# Minibinder variants against a Rubrerythrin family protein from Oscillospiraceae

Target, a Rubrerythrin family protein: MEQNNRAKEQETAEALNIQTNRPNRLYGRMMLDNLGGRNSEMSAVSLYLYNSMVAYQHKEVAGVFRQIAVQEMQHMQAFGHIALQMGENPRLWSAGSRGEMVYWSPGYNKYARETHKLISMAIKSEKAAIEKYSRQLNQIQDDGIYIALQQIILDEQSHVEILTKLYRKYSV

Starting design, a 76-residue minibinder and the first reference: GVTREQVVYAYRSAVELRKRAKKALKEEGLSEEEERDLRSAIGIYTKIIRHPEERAKSDPELAAALARAKREVEAM

Structure prediction before any mutation:
Amino acid sequence: MEQNNRAKEQETAEALNIQTNRPNRLYGRMMLDNLGGRNSEMSAVSLYLYNSMVAYQHKEVAGVFRQIAVQEMQHMQAFGHIALQMGENPRLWSAGSRGEMVYWSPGYNKYARETHKLISMAIKSEKAAIEKYSRQLNQIQDDGIYIALQQIILDEQSHVEILTKLYRKYSV
Amino acid sequence: GVTREQVVYAYRSAVELRKRAKKALKEEGLSEEEERDLRSAIGIYTKIIRHPEERAKSDPELAAALARAKREVEAM
Repeated sequence: MEQNNRAKEQETAEALNIQTNRPNRLYGRMMLDNLGGRNSEMSAVSLYLYNSMVAYQHKEVAGVFRQIAVQEMQHMQAFGHIALQMGENPRLWSAGSRGEMVYWSPGYNKYARETHKLISMAIKSEKAAIEKYSRQLNQIQDDGIYIALQQIILDEQSHVEILTKLYRKYSV
Repeated sequence: GVTREQVVYAYRSAVELRKRAKKALKEEGLSEEEERDLRSAIGIYTKIIRHPEERAKSDPELAAALARAKREVEAM
């Protein structure tokens, strides 16, 4: 199980190592928001690590959260690398409502304690990310960024599948 | 740029996930929300599958690679 997940993680990391065509400010801002905005990969990594720690008495659940966190780190690297190619600094900041740059905050996450809530809230966050990234595909004409975003959407959908099965197992 | 291998990897992943989602949709005991989620996912996978298939109409090497990947997933 864990060895197969590591092999898939390596394949995903290799598939996400792309070169873009040209700097683009719209894409750069988009990548910064995906990296360190409110509904971002940094929020996901941080929350999954928290969920794994809180779920320590449920080894299967904690293990799933930890495995997903590793995949989200790969997404962070992909978005950060693209942001660099677009001329941005990937220091976990993104545009606020007034255009000012705002640093990522752990306060963006919601912290549950119950195992069922950890799982159900993770599913909700994954669905929100999928919706956001799916909308972004309509704005992207760069082939490399498009493929990377598709890969990330596929990863997030697999997370929903895994978490949904986990939720059913621990719902009663 | 992207490599053919990168395109085929995404395609294979989408085909596999769609197959699993379609199988899951046939299971008993699905809630209304679960059924809606599966149908939504199938829609997303179908779009991801369709994108390289359209490009493959003018790229025989890509077409062969996609067909091979699809056969391998369907044989699983």

Both the structures and the outcomes described here were computed: a structure prediction model's interface score, not a laboratory assay, decided whether a variant counted as better or worse.

## Arg20 on helix 1

The first variant carried two mutations, leucine in place of Arg20 on helix 1 and glutamine in place of Arg55 on helix 2. In the reference, Arg20 formed a salt bridge with target Glu161, while Arg55 made only slight contact with target Asp143. Predicted binding was reduced, and the reference stayed as it was. The model did not settle on a binding arrangement, so no new contacts could be read. Leucine carries no charge to pair with Glu161, which may have contributed, but the two mutations were not separated.

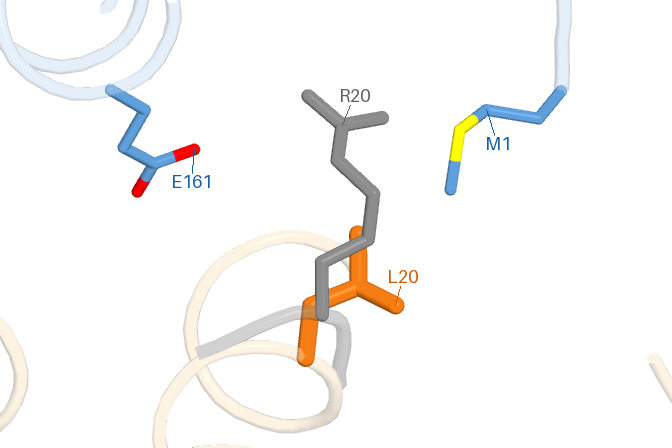
Leucine in place of the binder's Arg20 (old side chain gray, new one orange), with target residues Met1 and Glu161 in blue. Dashes in these pictures mark polar contacts in a single prediction; the discussion ignores those that don't recur across predictions.

The next variant had a single mutation, lysine in place of Arg20, at the same salt bridge with target Glu161. Predicted binding was unchanged, and the reference was kept. Lys20 held no lasting contact with the target, although the binder's Lys47 now packed against target Leu137. Lysine keeps the positive charge of arginine, which probably explains why the change was tolerated even without a stable salt bridge.

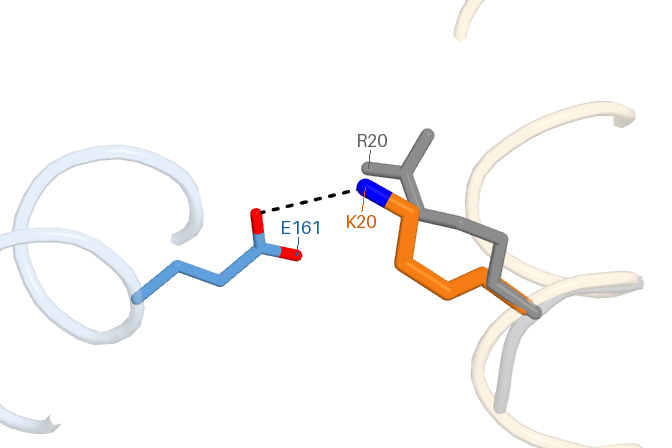
Lysine in place of the binder's Arg20, near target Glu161, with the old binder laid onto the new pose.

## The N-terminal loop

Here glutamine was placed at Gly1 and tyrosine at Val2, both in the loop before helix 1. Gly1 had touched target Gln19 lightly, and Val2 had packed against target Asp143 and Ile147. The variant ranked lower than the reference and was not carried forward. No reliable pose emerged from which to read contacts. Tyrosine is much larger than valine and may have been hard to accommodate beside Ile147, though the mutation at Gly1 could also have mattered.

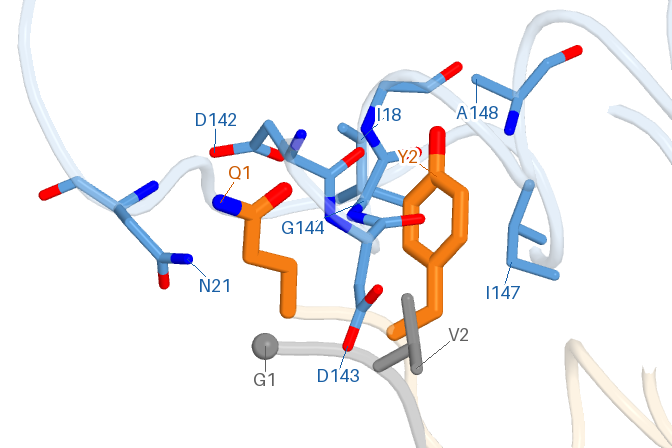
Tyrosine in place of Val2 and glutamine in place of Gly1 on the binder, near target Asp143 and Ile147, with the variant laid onto the earlier design's pose.

## Helix 1 facing target Leu154 and Glu161

Methionine in place of Leu17 was tested alone. Leu17 sat on helix 1 and packed against target Leu154. The mutation was predicted to stabilize the complex by a large margin, and the variant became the new reference. Met17 still covered Leu154 and also reached target Gln157 and Ser158. Elsewhere, the binder's Gln6 gained a hydrogen bond to the backbone of target Asn17, and its Tyr45 gained one to Glu161. The longer, flexible methionine side chain likely suited this nonpolar contact and its surroundings.

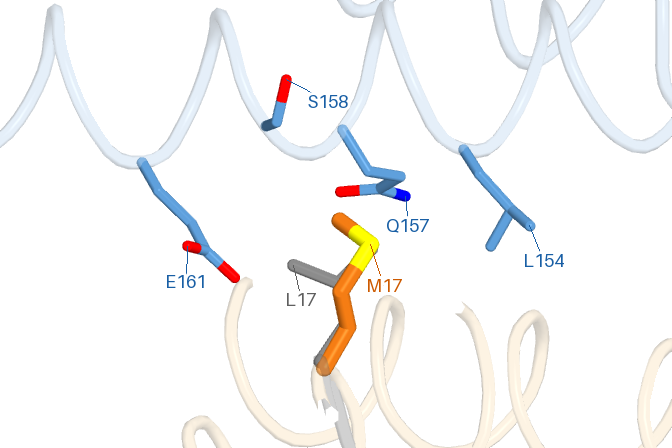
Methionine in place of the binder's Leu17, near target Leu154, Gln157, Ser158 and Glu161.

Next, glutamate replaced Arg20 and glycine replaced Ala41 on helix 2. Arg20 was still paired with target Glu161, and Ala41 lightly touched target Gln157. The pair was predicted to be strongly damaging, so the reference with Met17 was retained. Glu20 made no stable contact, whereas Gly41 kept the same light touch on Gln157. Repulsion between two negative charges, Glu20 and target Glu161, is a plausible cause, but the share due to Gly41 is unknown.

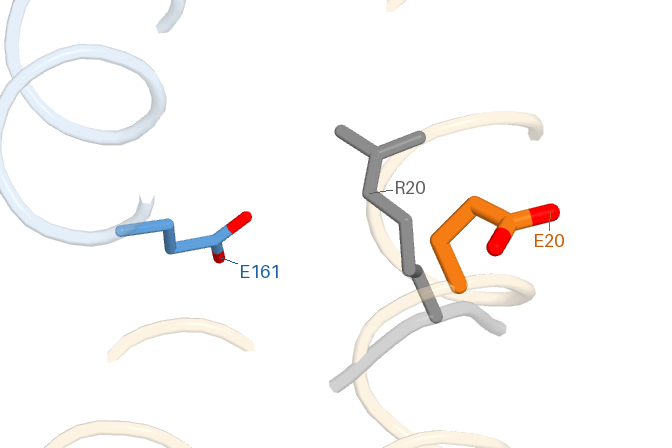
Glutamate in place of the binder's Arg20, near target Glu161.

A triple variant put serine at Ala10 on helix 1, alanine at Gly29 in the loop between the helices, and glycine at Ile44 on helix 2. Ala10 had grazed target Gln151 and Leu154; Gly29 had no lasting contact; Ile44 had lightly touched target Ile130, Ile153 and Gln157. The variant ranked level with the reference, which was kept. Ser10 formed a hydrogen bond with Gln151, Gly44 lost the light contacts, and the binder's Glu28 gained a salt bridge with target Arg168. These gains may have offset the loss at position 44.

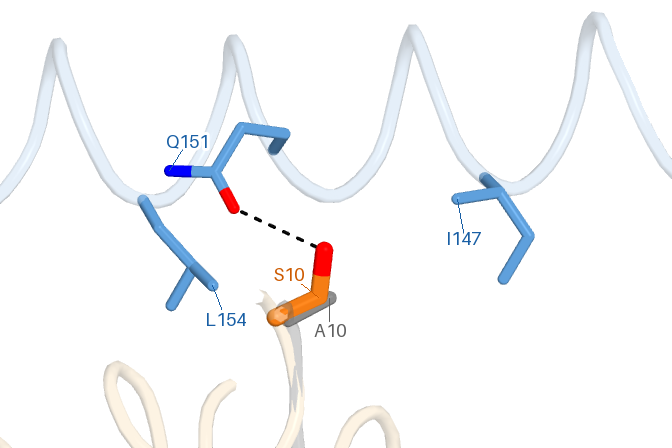
Serine in place of the binder's Ala10, near target Ile147, Gln151 and Leu154.

Another triple variant combined phenylalanine in place of Val2, aspartate in place of Arg20 and threonine in place of Ile44. Val2 had packed against target Asp143, Gly144 and Ile147, Arg20 had its salt bridge with Glu161, and Ile44 made its light contacts with Ile130, Ile153 and Gln157. The complex was predicted to be heavily destabilized, and the reference did not change. With no dependable pose, new contacts could not be assigned. An acidic residue facing Glu161 probably contributed, though none of the three effects was isolated.

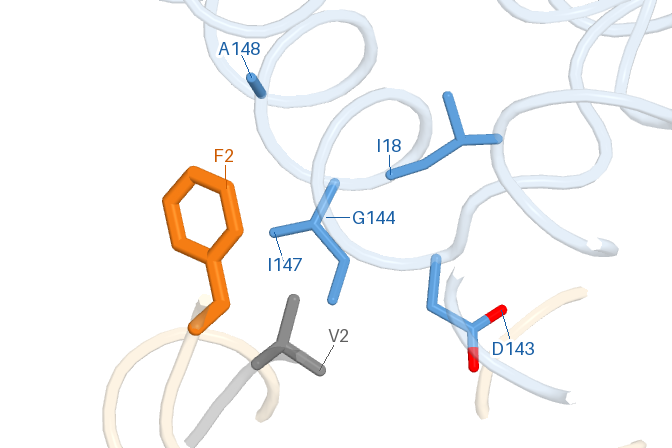
Phenylalanine in place of the binder's Val2, near target Ile18, Asp143, Gly144, Ile147 and Ala148.

Glutamate was then placed at Ala24, further along helix 1, as a single mutation. Ala24 had no lasting contact with the target. The variant was predicted to bind about as well as the reference, and was not adopted. Glu24 did form a salt bridge with target Lys165, as its opposite charge would allow, but this brought no predicted gain; a salt bridge on its own may add little here.

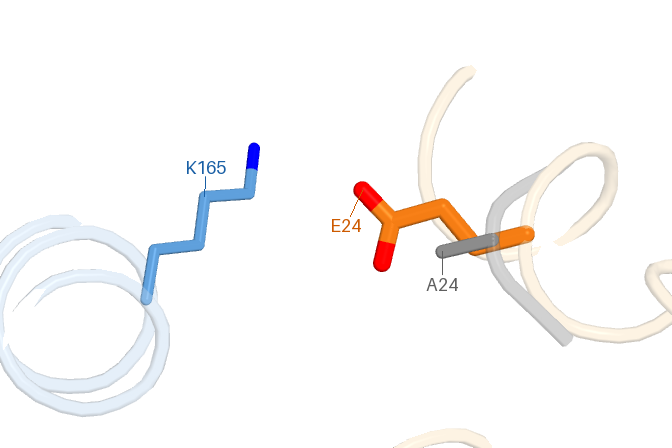
Glutamate in place of the binder's Ala24, near target Lys165.

## Helix 1 from Tyr9 to Ser13

Two mutations were made together near the start of helix 1: arginine in place of Tyr9 and methionine in place of Ser13. Tyr9 had packed against target Glu11, Ala15 and Gln151, while Ser13 had only brushed target Gln151 and Leu154. Predicted binding was improved, and both mutations passed into the new reference. Arg9 kept its packing on Glu11 and Ala15 and added a hydrogen bond to Gln151; Met13 packed on Leu154. The binder's Val7 lost its packing on target Ile147. Arginine's positive charge near Glu11 and methionine's nonpolar surface on Leu154 are both chemically reasonable, but the credit cannot be divided.

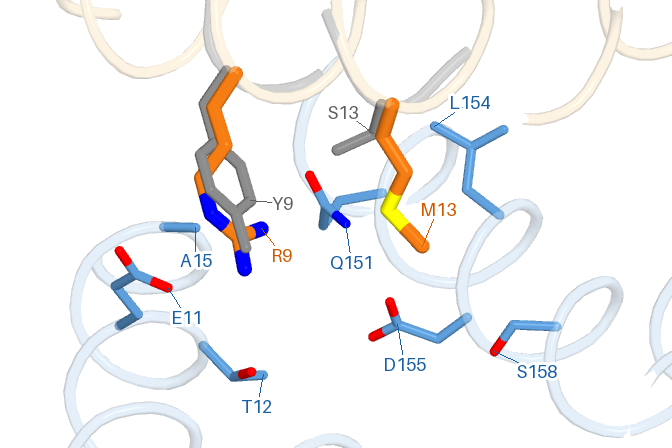
Arginine in place of Tyr9 and methionine in place of Ser13 on the binder, near target Glu11, Ala15, Gln151 and Leu154.

## Helix 2 from Thr46 to Pro52

The following variant joined glutamate at Ala24 with two mutations on helix 2, serine in place of Thr46 and leucine in place of Pro52. None of the three original residues had a lasting contact with the target. The combination ranked higher than the reference and replaced it. Leu52 packed against target Ile147, while Glu24 and Ser46 made no stable contact. The binder's Tyr45 gained a hydrogen bond to target Gln157, and His51 both hydrogen-bonded to and packed on Gln150; Val2 lost its packing on Asp143. The new nonpolar contact at Ile147 may have helped, but Leu52 was not tested alone.

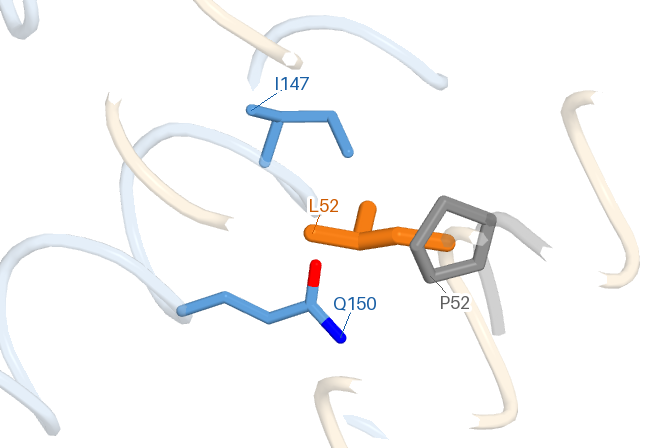
Leucine in place of the binder's Pro52, near target Ile147 and Gln150.

Arginine in place of Glu24 and threonine in place of Ile48 came next. Glu24 had no lasting contact, and Ile48 on helix 2 packed against target Gln150 and Leu154. Together the mutations were predicted to be severely damaging, and the reference stood. The binder's pose shifted. Thr48 packed on target Tyr146 and Gln150 but no longer on Leu154, and Arg24 remained without stable contact. Arg9 lost its hydrogen bond to Gln151, Ala14 its packing on Leu154, and Met17 its packing on Gln157. Threonine is smaller and more polar than isoleucine, so it probably suited Leu154 less well; the effect of Arg24 was not separated.

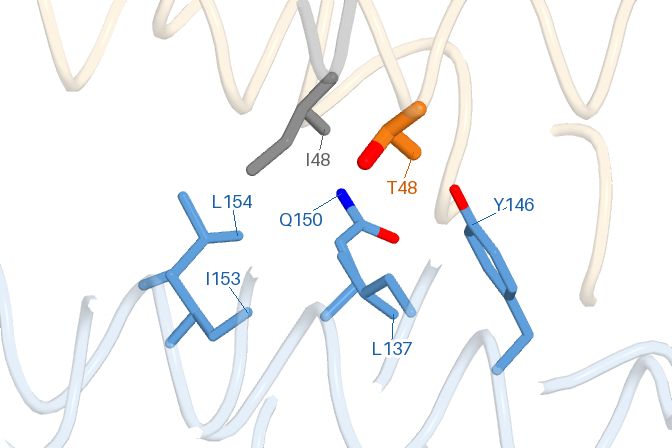
Threonine in place of the binder's Ile48, near target Tyr146, Gln150 and Leu154.

## The binder's first residues and the helices around Leu154

Methionine replaced Gly1 and asparagine replaced Ala10 in the next variant. The backbone of Gly1 had hydrogen-bonded to the backbone of target Gln19, and Ala10 had touched Gln151 and Leu154 lightly. Predicted binding did not change, and the reference was kept. Met1 lost the contact with Gln19, whereas Asn10 hydrogen-bonded to the backbone of target Ile147 and packed on Gln151 and Leu154. Met17, however, lost its packing on Leu154. Gains and losses may have roughly balanced.

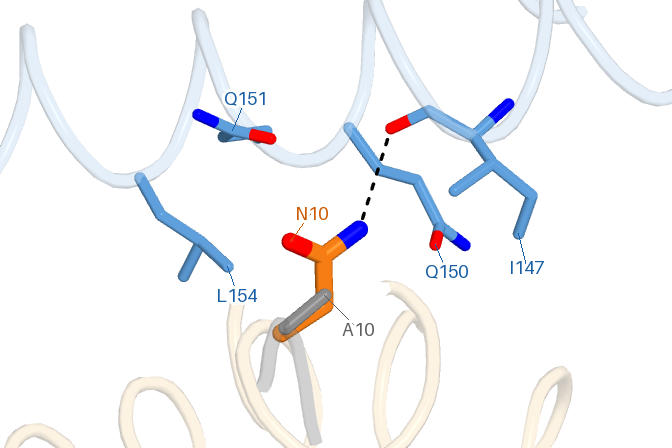
Asparagine in place of the binder's Ala10, near target Ile147, Gln150, Gln151 and Leu154.

Three mutations followed together: glutamine in place of Met17, glutamine in place of Glu24, and valine in place of Asp37 on helix 2. Met17 had packed on target Leu154, Gln157 and Ser158, Glu24 had no lasting contact, and Asp37 had a salt bridge with target Lys127. The variant was predicted to bind far worse, and was set aside. Gln17 packed only on Leu154, Gln24 made no stable contact, and Val37 packed on target Val160, Glu161 and Thr164. The binder's Glu33 took up a salt bridge with Lys127, but Met13 and Ala14 lost their packing on Leu154. Polar glutamine is probably a poorer partner for Leu154 than methionine, although this variant cannot show how much each mutation cost.

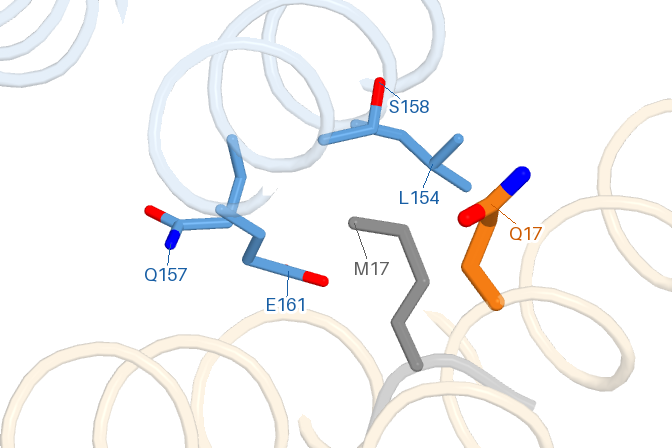
Glutamine in place of the binder's Met17, near target Leu154, Gln157, Ser158 and Glu161.

Glutamine in place of Glu24 was also tested alone, at a position with no lasting contact in the reference. It was predicted to destabilize the complex strongly, and the reference was retained. Gln24 lightly touched target Glu161. Elsewhere, the binder's Glu33 gained a salt bridge with Lys127 and Lys47 gained hydrogen bonds to target Ser134, while Arg9 lost its bond to Gln151, Tyr45 its bond to Gln157, and Ile48 its packing on Leu154. Those losses accompany the result, but the contacts at position 24 do not explain its size.

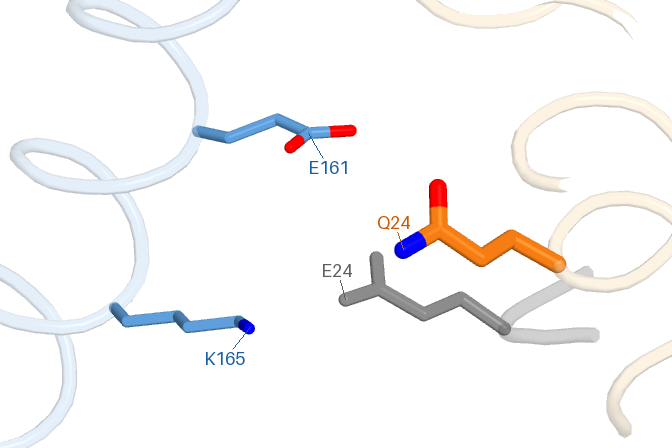
Glutamine in place of the binder's Glu24, near target Glu161 and Lys165.

Finally, phenylalanine replaced Met17, the residue packed on target Leu154, Gln157 and Ser158. This single mutation was predicted to be highly damaging, and the reference remained in place. Phe17 kept all three contacts and added packing on Glu161, so the contacts do not account for the result. The rigid aromatic ring may simply fit less well than flexible methionine.

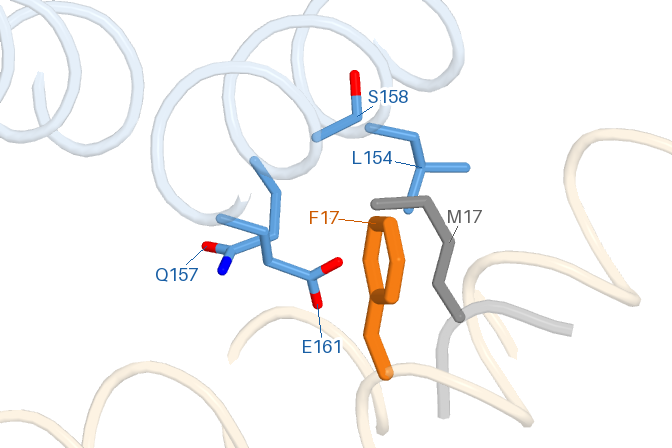
Phenylalanine in place of the binder's Met17, near target Leu154, Gln157, Ser158 and Glu161.

The best design overall was therefore the variant that introduced Glu24, Ser46 and Leu52, on top of Met17, Arg9 and Met13. It ranked far higher than the starting design in the predictions.

Final design: GVTREQVVRAYRMAVEMRKRAKKELKEEGLSEEEERDLRSAIGIYSKIIRHLEERAKSDPELAAALARAKREVEAM

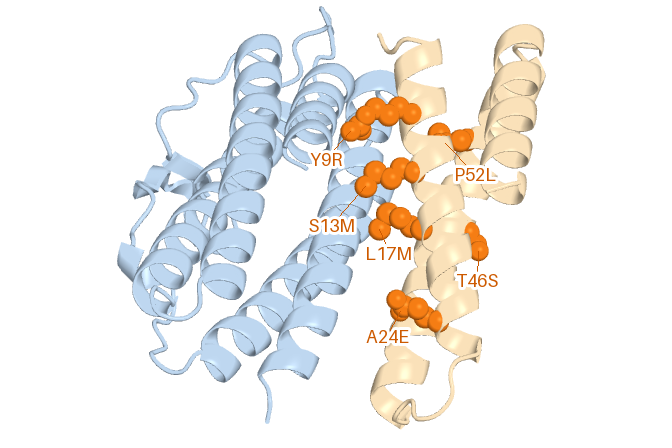
The whole final complex, with the target in pale blue, the binder in pale orange, and the side chains that differ from the starting design as orange spheres.

## What this target wants from a binder

The predictions favor a nonpolar contact centered on target Leu154, which in the final model was packed by the binder's Met13, Ala14, Met17, Tyr45 and Ile48. Position 17 gave the clearest lesson: methionine was predicted to be better than leucine, and phenylalanine much worse, each as a single mutation. Filling this region is therefore not enough; the shape of the side chain seems to matter. Threonine at position 48 and glutamine at position 17 also accompanied large losses, but only alongside other mutations.

Near target Glu161, the predictions favor a positive charge at position 20. Lysine alone was tolerated in the starting design, while leucine, glutamate and aspartate appeared only in combinations that ranked lower. Acidic side chains are best avoided there. Further along, the binder's Glu34 and Asp37 paired with target Arg168 and Lys127, so acidic residues suit those positions in the model.

Near target Glu11 and Gln151, arginine at position 9 looks favorable, and so does leucine at position 52 beside target Ile147, though each came with other mutations. Valine at position 2 is the safer choice, since tyrosine and phenylalanine there occurred only in lower-ranking combinations. Position 10 appears permissive, with serine and asparagine both found in variants that ranked level.

Position 24 calls for caution. Exchanging alanine for glutamate made no predicted difference in an earlier reference, yet exchanging glutamate for glutamine was strongly damaging in the final one. A residue without lasting contacts is not necessarily free to change.